Designing an antibody Fv against a Streptomyces PIN domain-containing protein

The target is a PIN domain-containing protein from Streptomyces: MIILDTSAVTALAGGHKTLNLLAGNMAKTPGEHLSIPALCLTQAEAGEENLAQRVLVLSSVVVDSLDTMAAVSVGTMIRDGYGGPDTCHALYCALPRPEFTGMSILLTADENAYPPGVVTVDIDSPGILGFS

The starting Fv, with its heavy and light chains each numbered sequentially: VH: EVQLVESGAEVKKPGSSVKVSCKASGDTSNDFILSWVRQAPGQGLEWMGGIISLLNHANYAQKFQGRVTITADESTSTAYMELSSLRSEDTAVYYCARLTQGPPGSPPGGQRLDVWGQGTTVTVSS VL: QSALTQPASVSGSLGQSVTISCTGSSSDSKHSDIMSWYQQHPGKAPNLMIYDTNRQSGVSNRFSGSKSGNTASLTISGLQAEDEADYYCSSQKRALNTVFGGGTKLTVL

Predicted structure:
């Protein structure tokens, strides 16, 4: 699972070349998705009018809902000092969950916002080449 | 349980290249994160680089930048490490190691190299 | 170049405890690195013992890890002959950025 935090969603909406290439390639493969935590989409839209509409038209993009289990876990992470609501929702989505135990990778412009227990990749990393 | 099986030992001449493979068995996942670690005779462990297969994203230790290429084939759960312009000091055992993701506790913590290949001996002789 | 400093060797008698320290560089990150410990017997691949402060599955409870700031410690209690090996610490901030210490040879007297 590939997860976009607030900074990555904002970059995708703003025409980021690597992220738009990734979204286009994933649209060609059934079952491959870029997942956006709902609170990251909220924060991105708060920062720029109509940002969400530009991203949600992409067929490869899905939104990870803030359901009951996520809401409680995110609240606990905020209380424990792991960051704001959007950062903690991204953290929740990127960690193993009872309903999802597959590999998760968090794309972000600020890897330092996340603890080492999350697999992060900087969206501007010189090593990112694109998907097969 | 996941097991990593590396390709067989190699004897190479200086200036040539070597390509070591690392194949996972017992794993149903096509996605993996894998590192290459070498150990020269009598020396310590040295991280060379690694790859996130899902992104086709590799990163290398600065010492090996420009000489090492790490690739992955998700369909066969196999990673490859190619080291070019071989020198005698490249004589070593080359290990692959798979990264396990996930916290044993409420975050952080949990990233670890917990599954290792048996090692591939590469000898560079003049 | 991120260096991890370990002692080159330590020794202890059967049944005693030893502690191996590993000290890394400070970082500007708001989160500390994951520091782990590996055991290596001659001719064998490294074996993960401790990641951060957690014992890897199947590892004896005689092995314990602790961490304070940039210093990780491996403590081996009730030393046995088979504990004689090389021990490496590692520091990992990101999945594709791992550093190993120089290693510590443990001798059991």
């Amino acid at each position: 699972m590939i997860i976009l935090d607030t900074s990555a969603v904002t970059a995708l909406a703003g025409g980021h070349k690597t992220l738009n290439l990734l979204a286009g390639n994933m649209a060609k493969t059934p079952g491959e998705h870029l997942s956006i935590p709902a609170l990251c989409l909220t924060q991105a839209e708060a920062g720029e009018e109509n940002l969400a509409q530009r991203v949600l038209v992409l067929s490869s993009v899905v939104v990870d809902s803030l359901d009951t289990m996520a809401a409680v876990s995110v609240g606990t992470m905020i209380r424990d000092g792991y960051g704001g609501p959007d950062t903690c929702h991204a953290l929740y989505c990127a960690l193993p969950r009872p309903e999802f135990t597959g590999m998760s990778i968090l794309l972000t412009a600020d890897e330092n916002a996340y603890p080492p227990g999350v697999v992060t990749v900087d969206i501007d990393s010189p090593g990112i080449l694109g998907f097969s | 349980e996941v097991q990593l099986v590396e390709s067989g030992a190699e004897v190479k001449k200086p200036g040539s290249s070597v390509k070591v493979s690392c194949k996972a068995s017992g794993d149903t996942s096509n996605d993996f994160i894998l590192s290459w670690v070498r150990q020269a005779p009598g020396q310590g462990l040295e991280w060379m680089g690694g790859i996130i297969s899902l992104l086709n994203h590799a990163n290398y230790a600065q010492k090996f930048q420009g000489r090492v290429t790490i690739t992955a084939d998700e369909s066969t759960s196999t990673a490859y490490m190619e080291l070019s312009s071989l020198r005698s000091e490249d004589t070593a055992v080359y290990y692959c190691a798979r990264l396990t993701q996930g916290p044993p506790g409420s975050p952080p913590g949990g990233q670890r190299l917990d599954v290792w290949g048996q090692g591939t001996t590469v000898t560079v002789s003049s | 170049q991120s260096a991890l400093t370990q002692p080159a060797s330590v020794s202890g008698s059967l049944g005693q405890s030893v502690t191996i320290s590993c000290t890394g560089s400070s970082s500007d990150s708001k989160h500390s690195d994951i520091m782990s410990w590996y055991q290596q017997h001659p001719g064998k691949a490294p074996n993960l013992m401790i990641y951060d402060t957690n014992r890897q599955s199947g590892v004896s409870n005689r092995f314990s890890g602790s961490k304070s700031g940039n210093t990780a410690s491996l403590t081996i209690s009730g030393l046995q002959a088979e504990d004689e090996a090389d021990y490496y610490c590692s520091s990992q901030k990101r999945a594709l950025n791992t550093v190993f210490g120089g290693g510590t040879k443990l001798t059991v007297l």

All structures and binding effects described here are computed, and none has been checked by experiment.

Trial 1 makes heavy S106D in CDR-H3, which is predicted to be tolerated without benefit. The serine only grazes target Asp80 and Tyr82, whereas the aspartate hydrogen-bonds to Tyr82. The cost of desolvating a charge may cancel that gain. The starting design remains the running best.

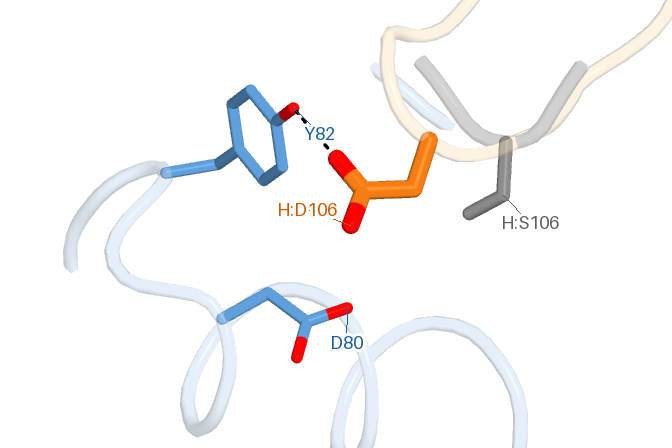
Heavy S106D beside target Asp80 and Tyr82, with the old side chain in gray, the new one in orange and target residues in blue. Each close-up shows one of several predicted models, with close polar atoms joined by dashes; a bond that most other predictions lack is treated as absent in the text.

Trial 2 pairs heavy P103F with light K30Q and is computed to be neutral. The phenylalanine, like the proline, only brushes target Pro96. In CDR-L1, the glutamine keeps the lysine's faint contact with target Asn112 and Ala113. Neither engages the surface firmly, and neither is kept.

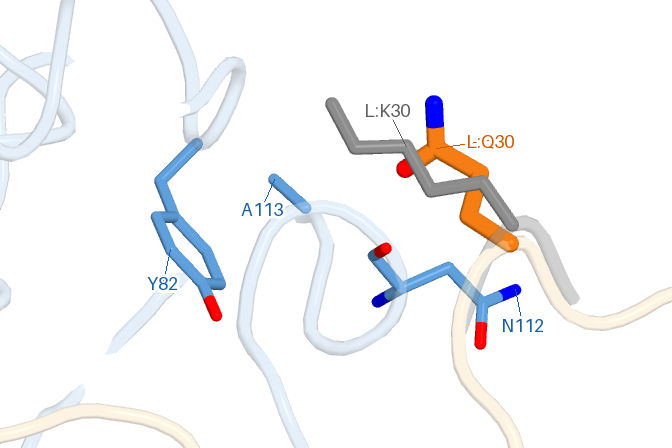
Light K30Q near target Tyr82, Asn112 and Ala113.

Trial 3, heavy L34M/G105Y, is predicted to stabilize the complex. Heavy position 34 in CDR-H1 has no lasting target contact before or after. Heavy Gly105 in CDR-H3 has none either, but the tyrosine lies against target Arg97 and Pro98, hydrogen-bonds to Glu99 and forms a backbone-to-backbone hydrogen bond with Pro96. This hold on a target loop probably explains the gain, although the substitutions are not tested separately. Both enter the running best.

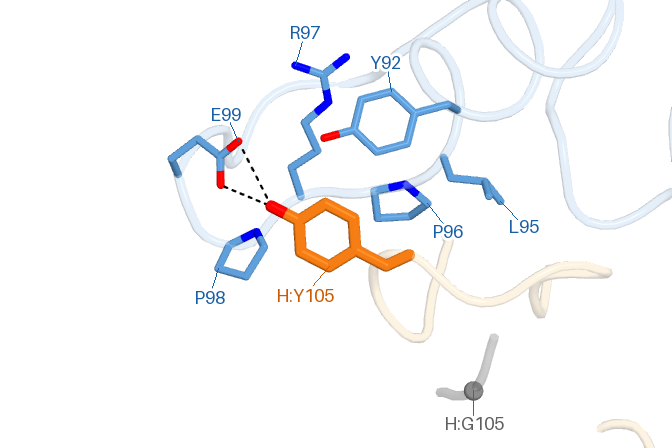
Heavy G105Y with target Pro96, Arg97, Pro98 and Glu99, the old binder superimposed on the new pose.

In trial 4, heavy Q101Y is expected to hurt. Like the glutamine, this CDR-H3 tyrosine touches target Val119 and hydrogen-bonds to the Ser104 backbone, and it also reaches Pro96. Despite some gains elsewhere, heavy Tyr105 loses target Arg97, heavy Pro107 loses target Met77, and heavy Leu54 loses target Ile105. The ring may fit only by displacing its neighbors, and the glutamine stays.

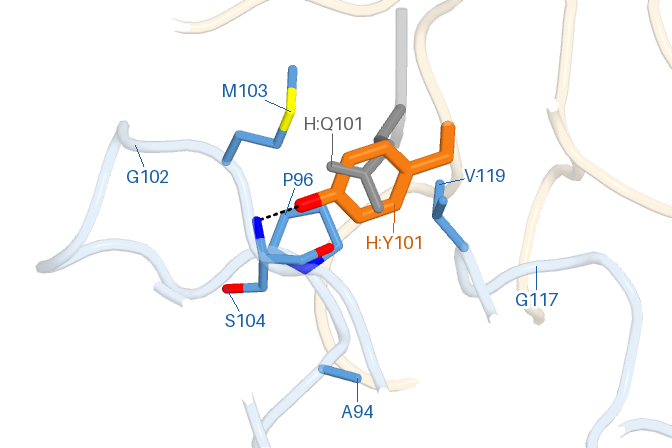
Heavy Q101Y among target Pro96, Ser104 and Val119.

Trial 5 introduces heavy P103L/P104L, which is computed to be unfavorable. Heavy Leu103 meets target Pro96 more fully than the proline does, while heavy position 104 moves from target Pro98 to Met77 and Leu95. Heavy Tyr105 no longer rests on target Arg97 and Pro98. Prolines restrict the backbone, so one or both may hold CDR-H3 in a shape that presents the tyrosine. Both are retained.

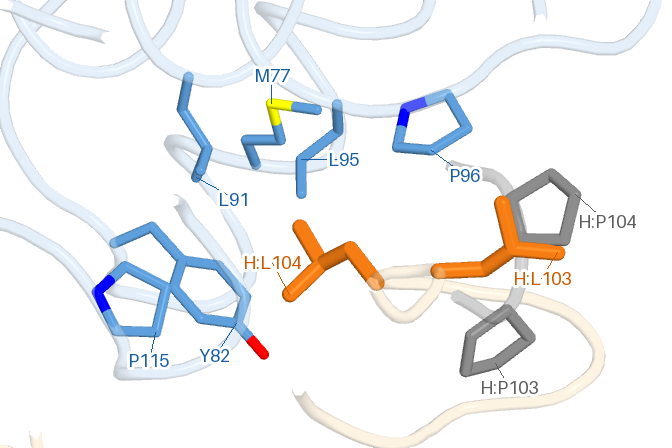
Heavy P103L/P104L near target Met77, Leu95 and Pro96, the old binder superimposed on the new pose.

In trial 6, light H31Y is predicted to be advantageous. The CDR-L1 histidine sits against target Tyr82, Tyr114 and Pro115, and the tyrosine keeps these partners while extending to Pro116. A larger aromatic side chain plausibly suits this patch of tyrosine and proline rings. Heavy Pro107 also gains target Pro115, though heavy Leu54 and Leu55 slip away from target Ile105. The substitution joins the running best.

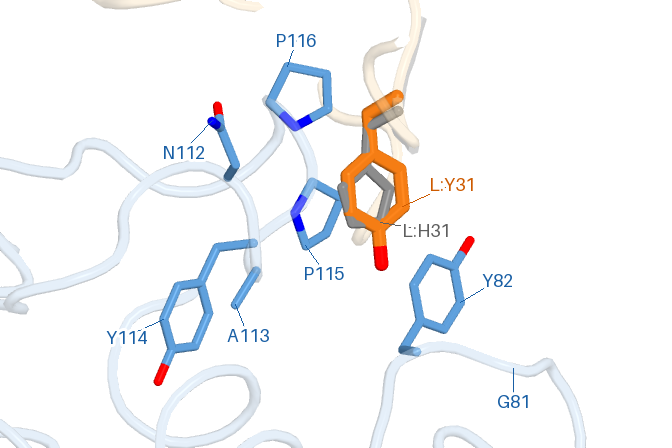
Light H31Y with target Tyr82, Tyr114, Pro115 and Pro116.

Trial 7 combines heavy Q111Y with light S32G and is predicted to destabilize the complex. Heavy Gln111 in CDR-H3 hydrogen-bonds to the backbone of target Pro116 and Val118. The tyrosine covers more surface but keeps only the Pro116 bond, and heavy Tyr105 loses its backbone bond to target Pro96. Light position 32 merely skims target Pro116 either way, so suspicion falls on the tyrosine. Neither change is kept.

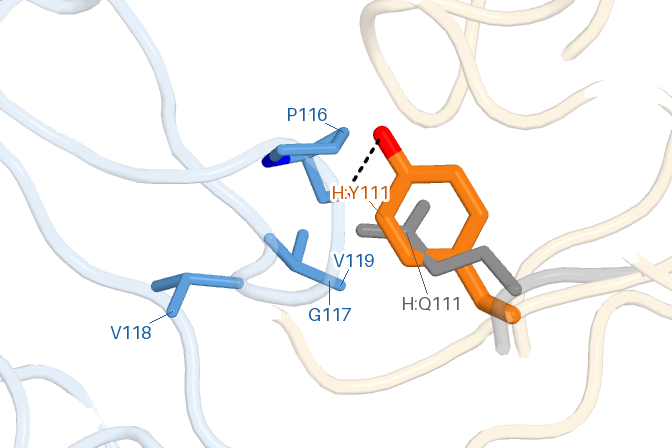
Heavy Q111Y beside target Pro116, Gly117, Val118 and Val119.

Trial 8 tests heavy L55F in CDR-H2, and it is expected to hurt. The leucine nestles against Ile2 and Val121 on the target's strands. Phenylalanine keeps target Ile2 but exchanges Val121 for Ile105 and Leu129. Both side chains are hydrophobic, so shape is the likely issue, and the leucine stays.

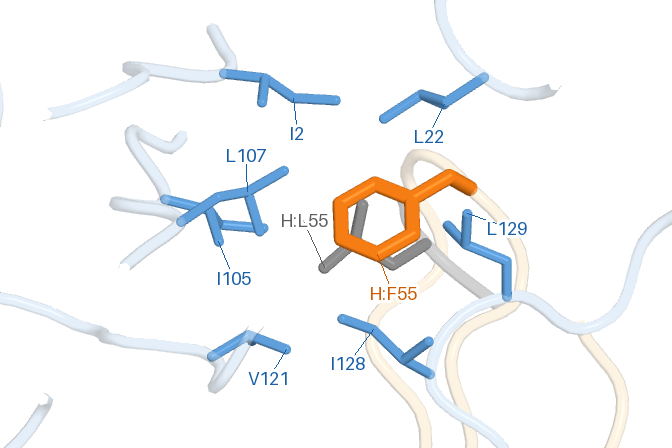
Heavy L55F among target Ile2, Ile105, Val121 and Leu129.

Trial 9, heavy S29T/L55Y, is predicted to be severely damaging. Heavy position 29 loses only a glancing contact with target Gly102. The tyrosine leaves target Val121 for Met26, Gly130 and Phe131, while heavy Leu54 loses target Ile2 and heavy His57 loses its side-by-side contact with target Ile128. Together with trial 8, this suggests that an aromatic ring is too bulky here, though the threonine may contribute. The pair is discarded.

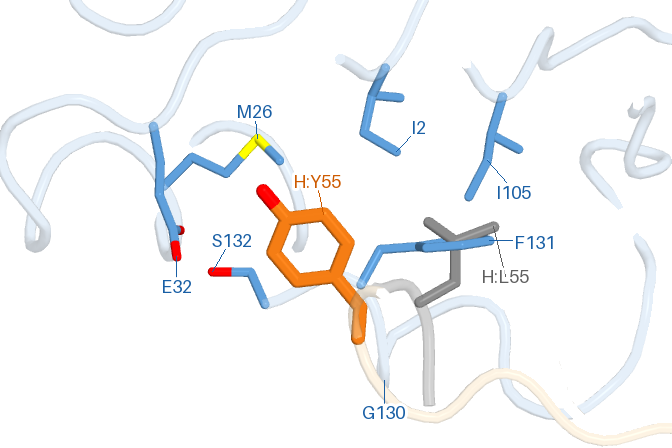
Heavy L55Y among target Ile2, Met26, Gly130 and Phe131.

In trial 10, heavy S106D/Q111Y is computed to be unfavorable. The serine now lies at the edge of target Leu95 and Gly117, and the aspartate finds no steady partner. The tyrosine keeps the glutamine's backbone partners and adds target Val119. However, heavy Pro104 leaves target Arg97 and Pro98, and heavy Tyr105 again loses its bond to target Pro96. These losses may outweigh the local gain, and the running best stands.

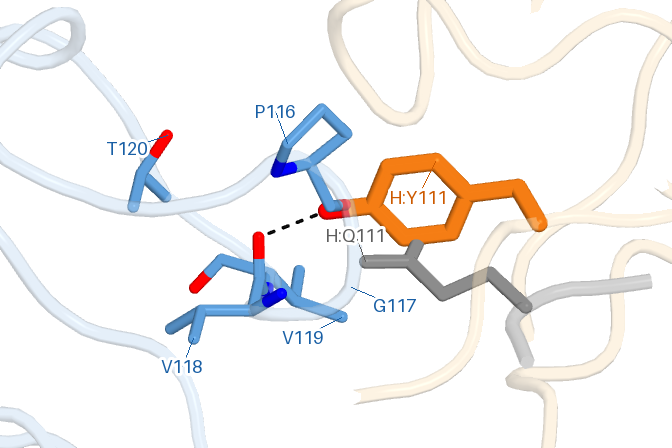
Heavy Q111Y along target Pro116 through Thr120.

Trial 11 makes heavy P108K and light A95V, which are predicted to be tolerated but no better. The lysine stays as loosely placed near target Tyr82, Pro116 and Gly117 as the proline. In CDR-L3, valine closes the alanine's gap to target Val119, but heavy Gln101 loses that same residue and heavy Gln111 loses its bond to target Val118. The exchange appears even, and neither is adopted.

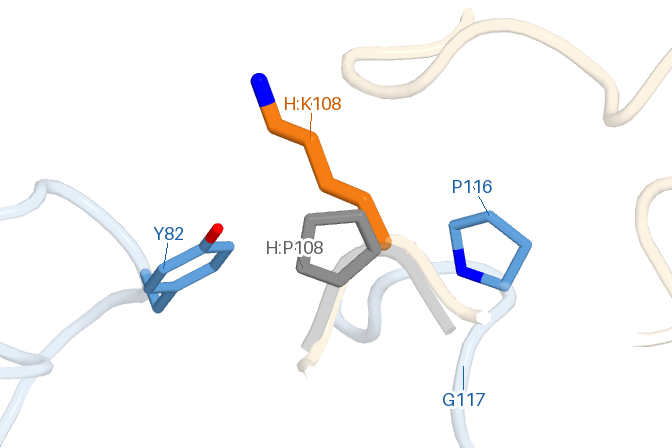
Heavy P108K near target Tyr82, Pro116 and Gly117.

Trial 12, heavy N56S/P108A, is expected neither to help nor to hurt. Where the CDR-H2 asparagine makes only fleeting contact, the serine leans on target Leu129 and forms a backbone hydrogen bond with Gly130. The alanine remains as peripheral as the proline. The contacts do not explain the lack of benefit, and the running best is unchanged.

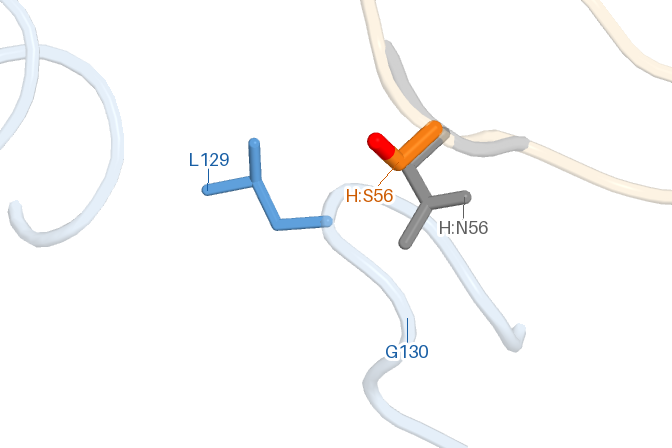
Heavy N56S beside target Leu129 and Gly130.

Trial 13 takes heavy Q111Y alone, and it is predicted to destabilize the complex. The ring spreads over target Pro116, Gly117 and Val119, and the hydrogen bonds shift from the Pro116 and Val118 backbone to that of Val118 and Val119. Heavy Pro107 loses its backbone bond to target Gly117. Every trial with this tyrosine costs CDR-H3 a backbone bond elsewhere, which suggests that its bulk disturbs the seating of the loop. The glutamine is retained.

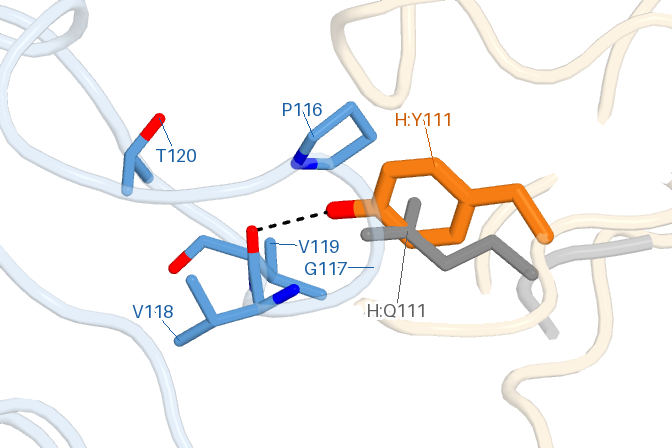
Heavy Q111Y with target Pro116, Gly117, Val118, Val119 and Thr120.

In trial 14, heavy N56S alone is computed to be neutral. The asparagine skirts target Gly127, Leu129 and Gly130, and the serine is similarly loose beside Gly127, Gly130 and Phe131. The backbone bond of trial 12 does not recur, so it seems an unreliable feature of the serine. The substitution is not carried forward.

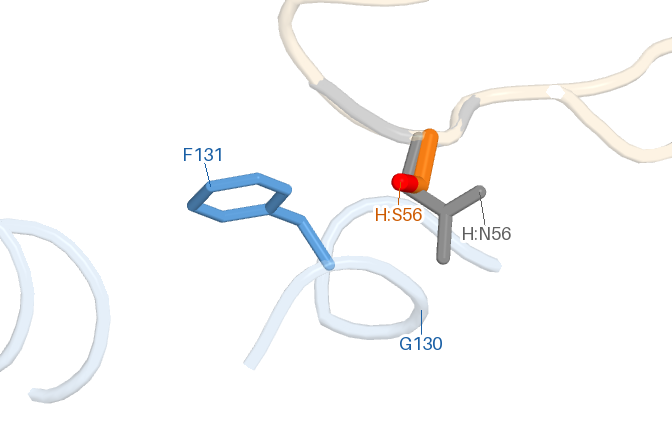
Heavy N56S near target Gly130 and Phe131.

Trial 15 makes light Y31A/R94S, which is expected to hurt greatly. Alanine gives up the tyrosine's whole patch of target Tyr82, Tyr114, Pro115 and Pro116. In CDR-L3, the arginine lies along target Glu111 and hydrogen-bonds to its backbone, whereas serine makes no lasting contact. Light Lys30 also loses its bond to target Gly81. Much of the light chain's footing disappears, though the cost cannot be divided between the substitutions. Neither is kept.

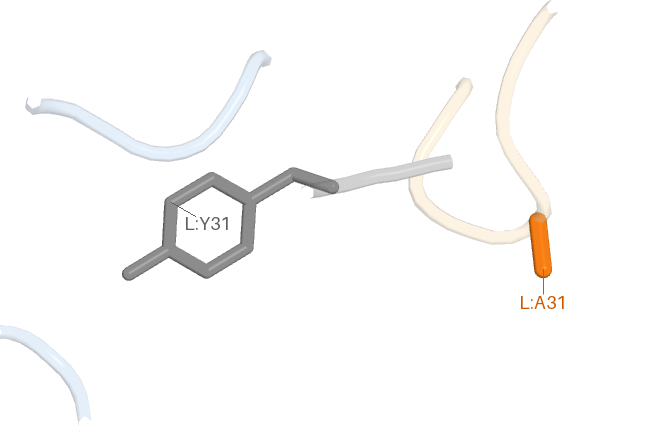
Light Y31A, the old binder superimposed on the new pose, with no target residue close enough to draw.

The best design overall carries heavy L34M/G105Y and light H31Y. It is predicted to be far more favorable than the start, and its interface is modeled with confidence.

Its sequence: VH: EVQLVESGAEVKKPGSSVKVSCKASGDTSNDFIMSWVRQAPGQGLEWMGGIISLLNHANYAQKFQGRVTITADESTSTAYMELSSLRSEDTAVYYCARLTQGPPYSPPGGQRLDVWGQGTTVTVSS VL: QSALTQPASVSGSLGQSVTISCTGSSSDSKYSDIMSWYQQHPGKAPNLMIYDTNRQSGVSNRFSGSKSGNTASLTISGLQAEDEADYYCSSQKRALNTVFGGGTKLTVL

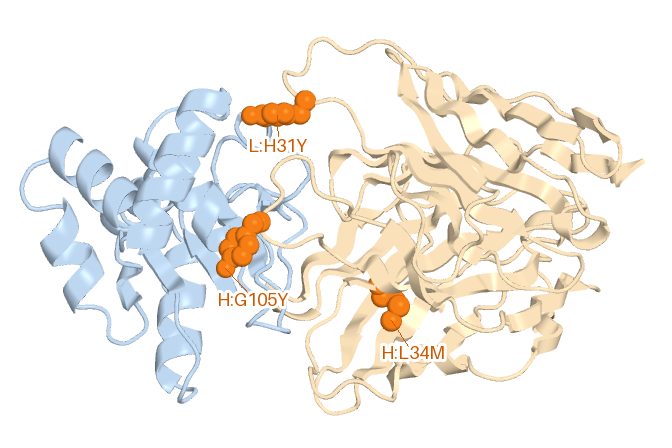
The final complex, with the target in pale blue, the binder in pale orange and the side chains that differ from the start as orange spheres.

Against this target, the predictions favor aromatic side chains in two places: light Tyr31 on target Tyr82 and Tyr114 through Pro116, and probably heavy Tyr105, introduced alongside heavy Met34, on the target loop from Pro96 to Pro98. On the target's hydrophobic strands they favor aliphatic leucine at heavy position 55, with the unvaried heavy Ile33, Ile52 and Leu54 completing that surface. They also favor keeping heavy Gln101, heavy Gln111 with its bonds to the target backbone, the heavy Pro103 and Pro104 pair and, less certainly, the long reach of light Arg94 to target Glu111.

The predictions argue against aromatic rings at heavy positions 55, 101 and 111, and against shortening light Tyr31 and Arg94 together. The changes tried at heavy positions 56, 106 and 108 bring no computed gain. New contacts appear most useful when they leave CDR-H3 seated on the target's loops.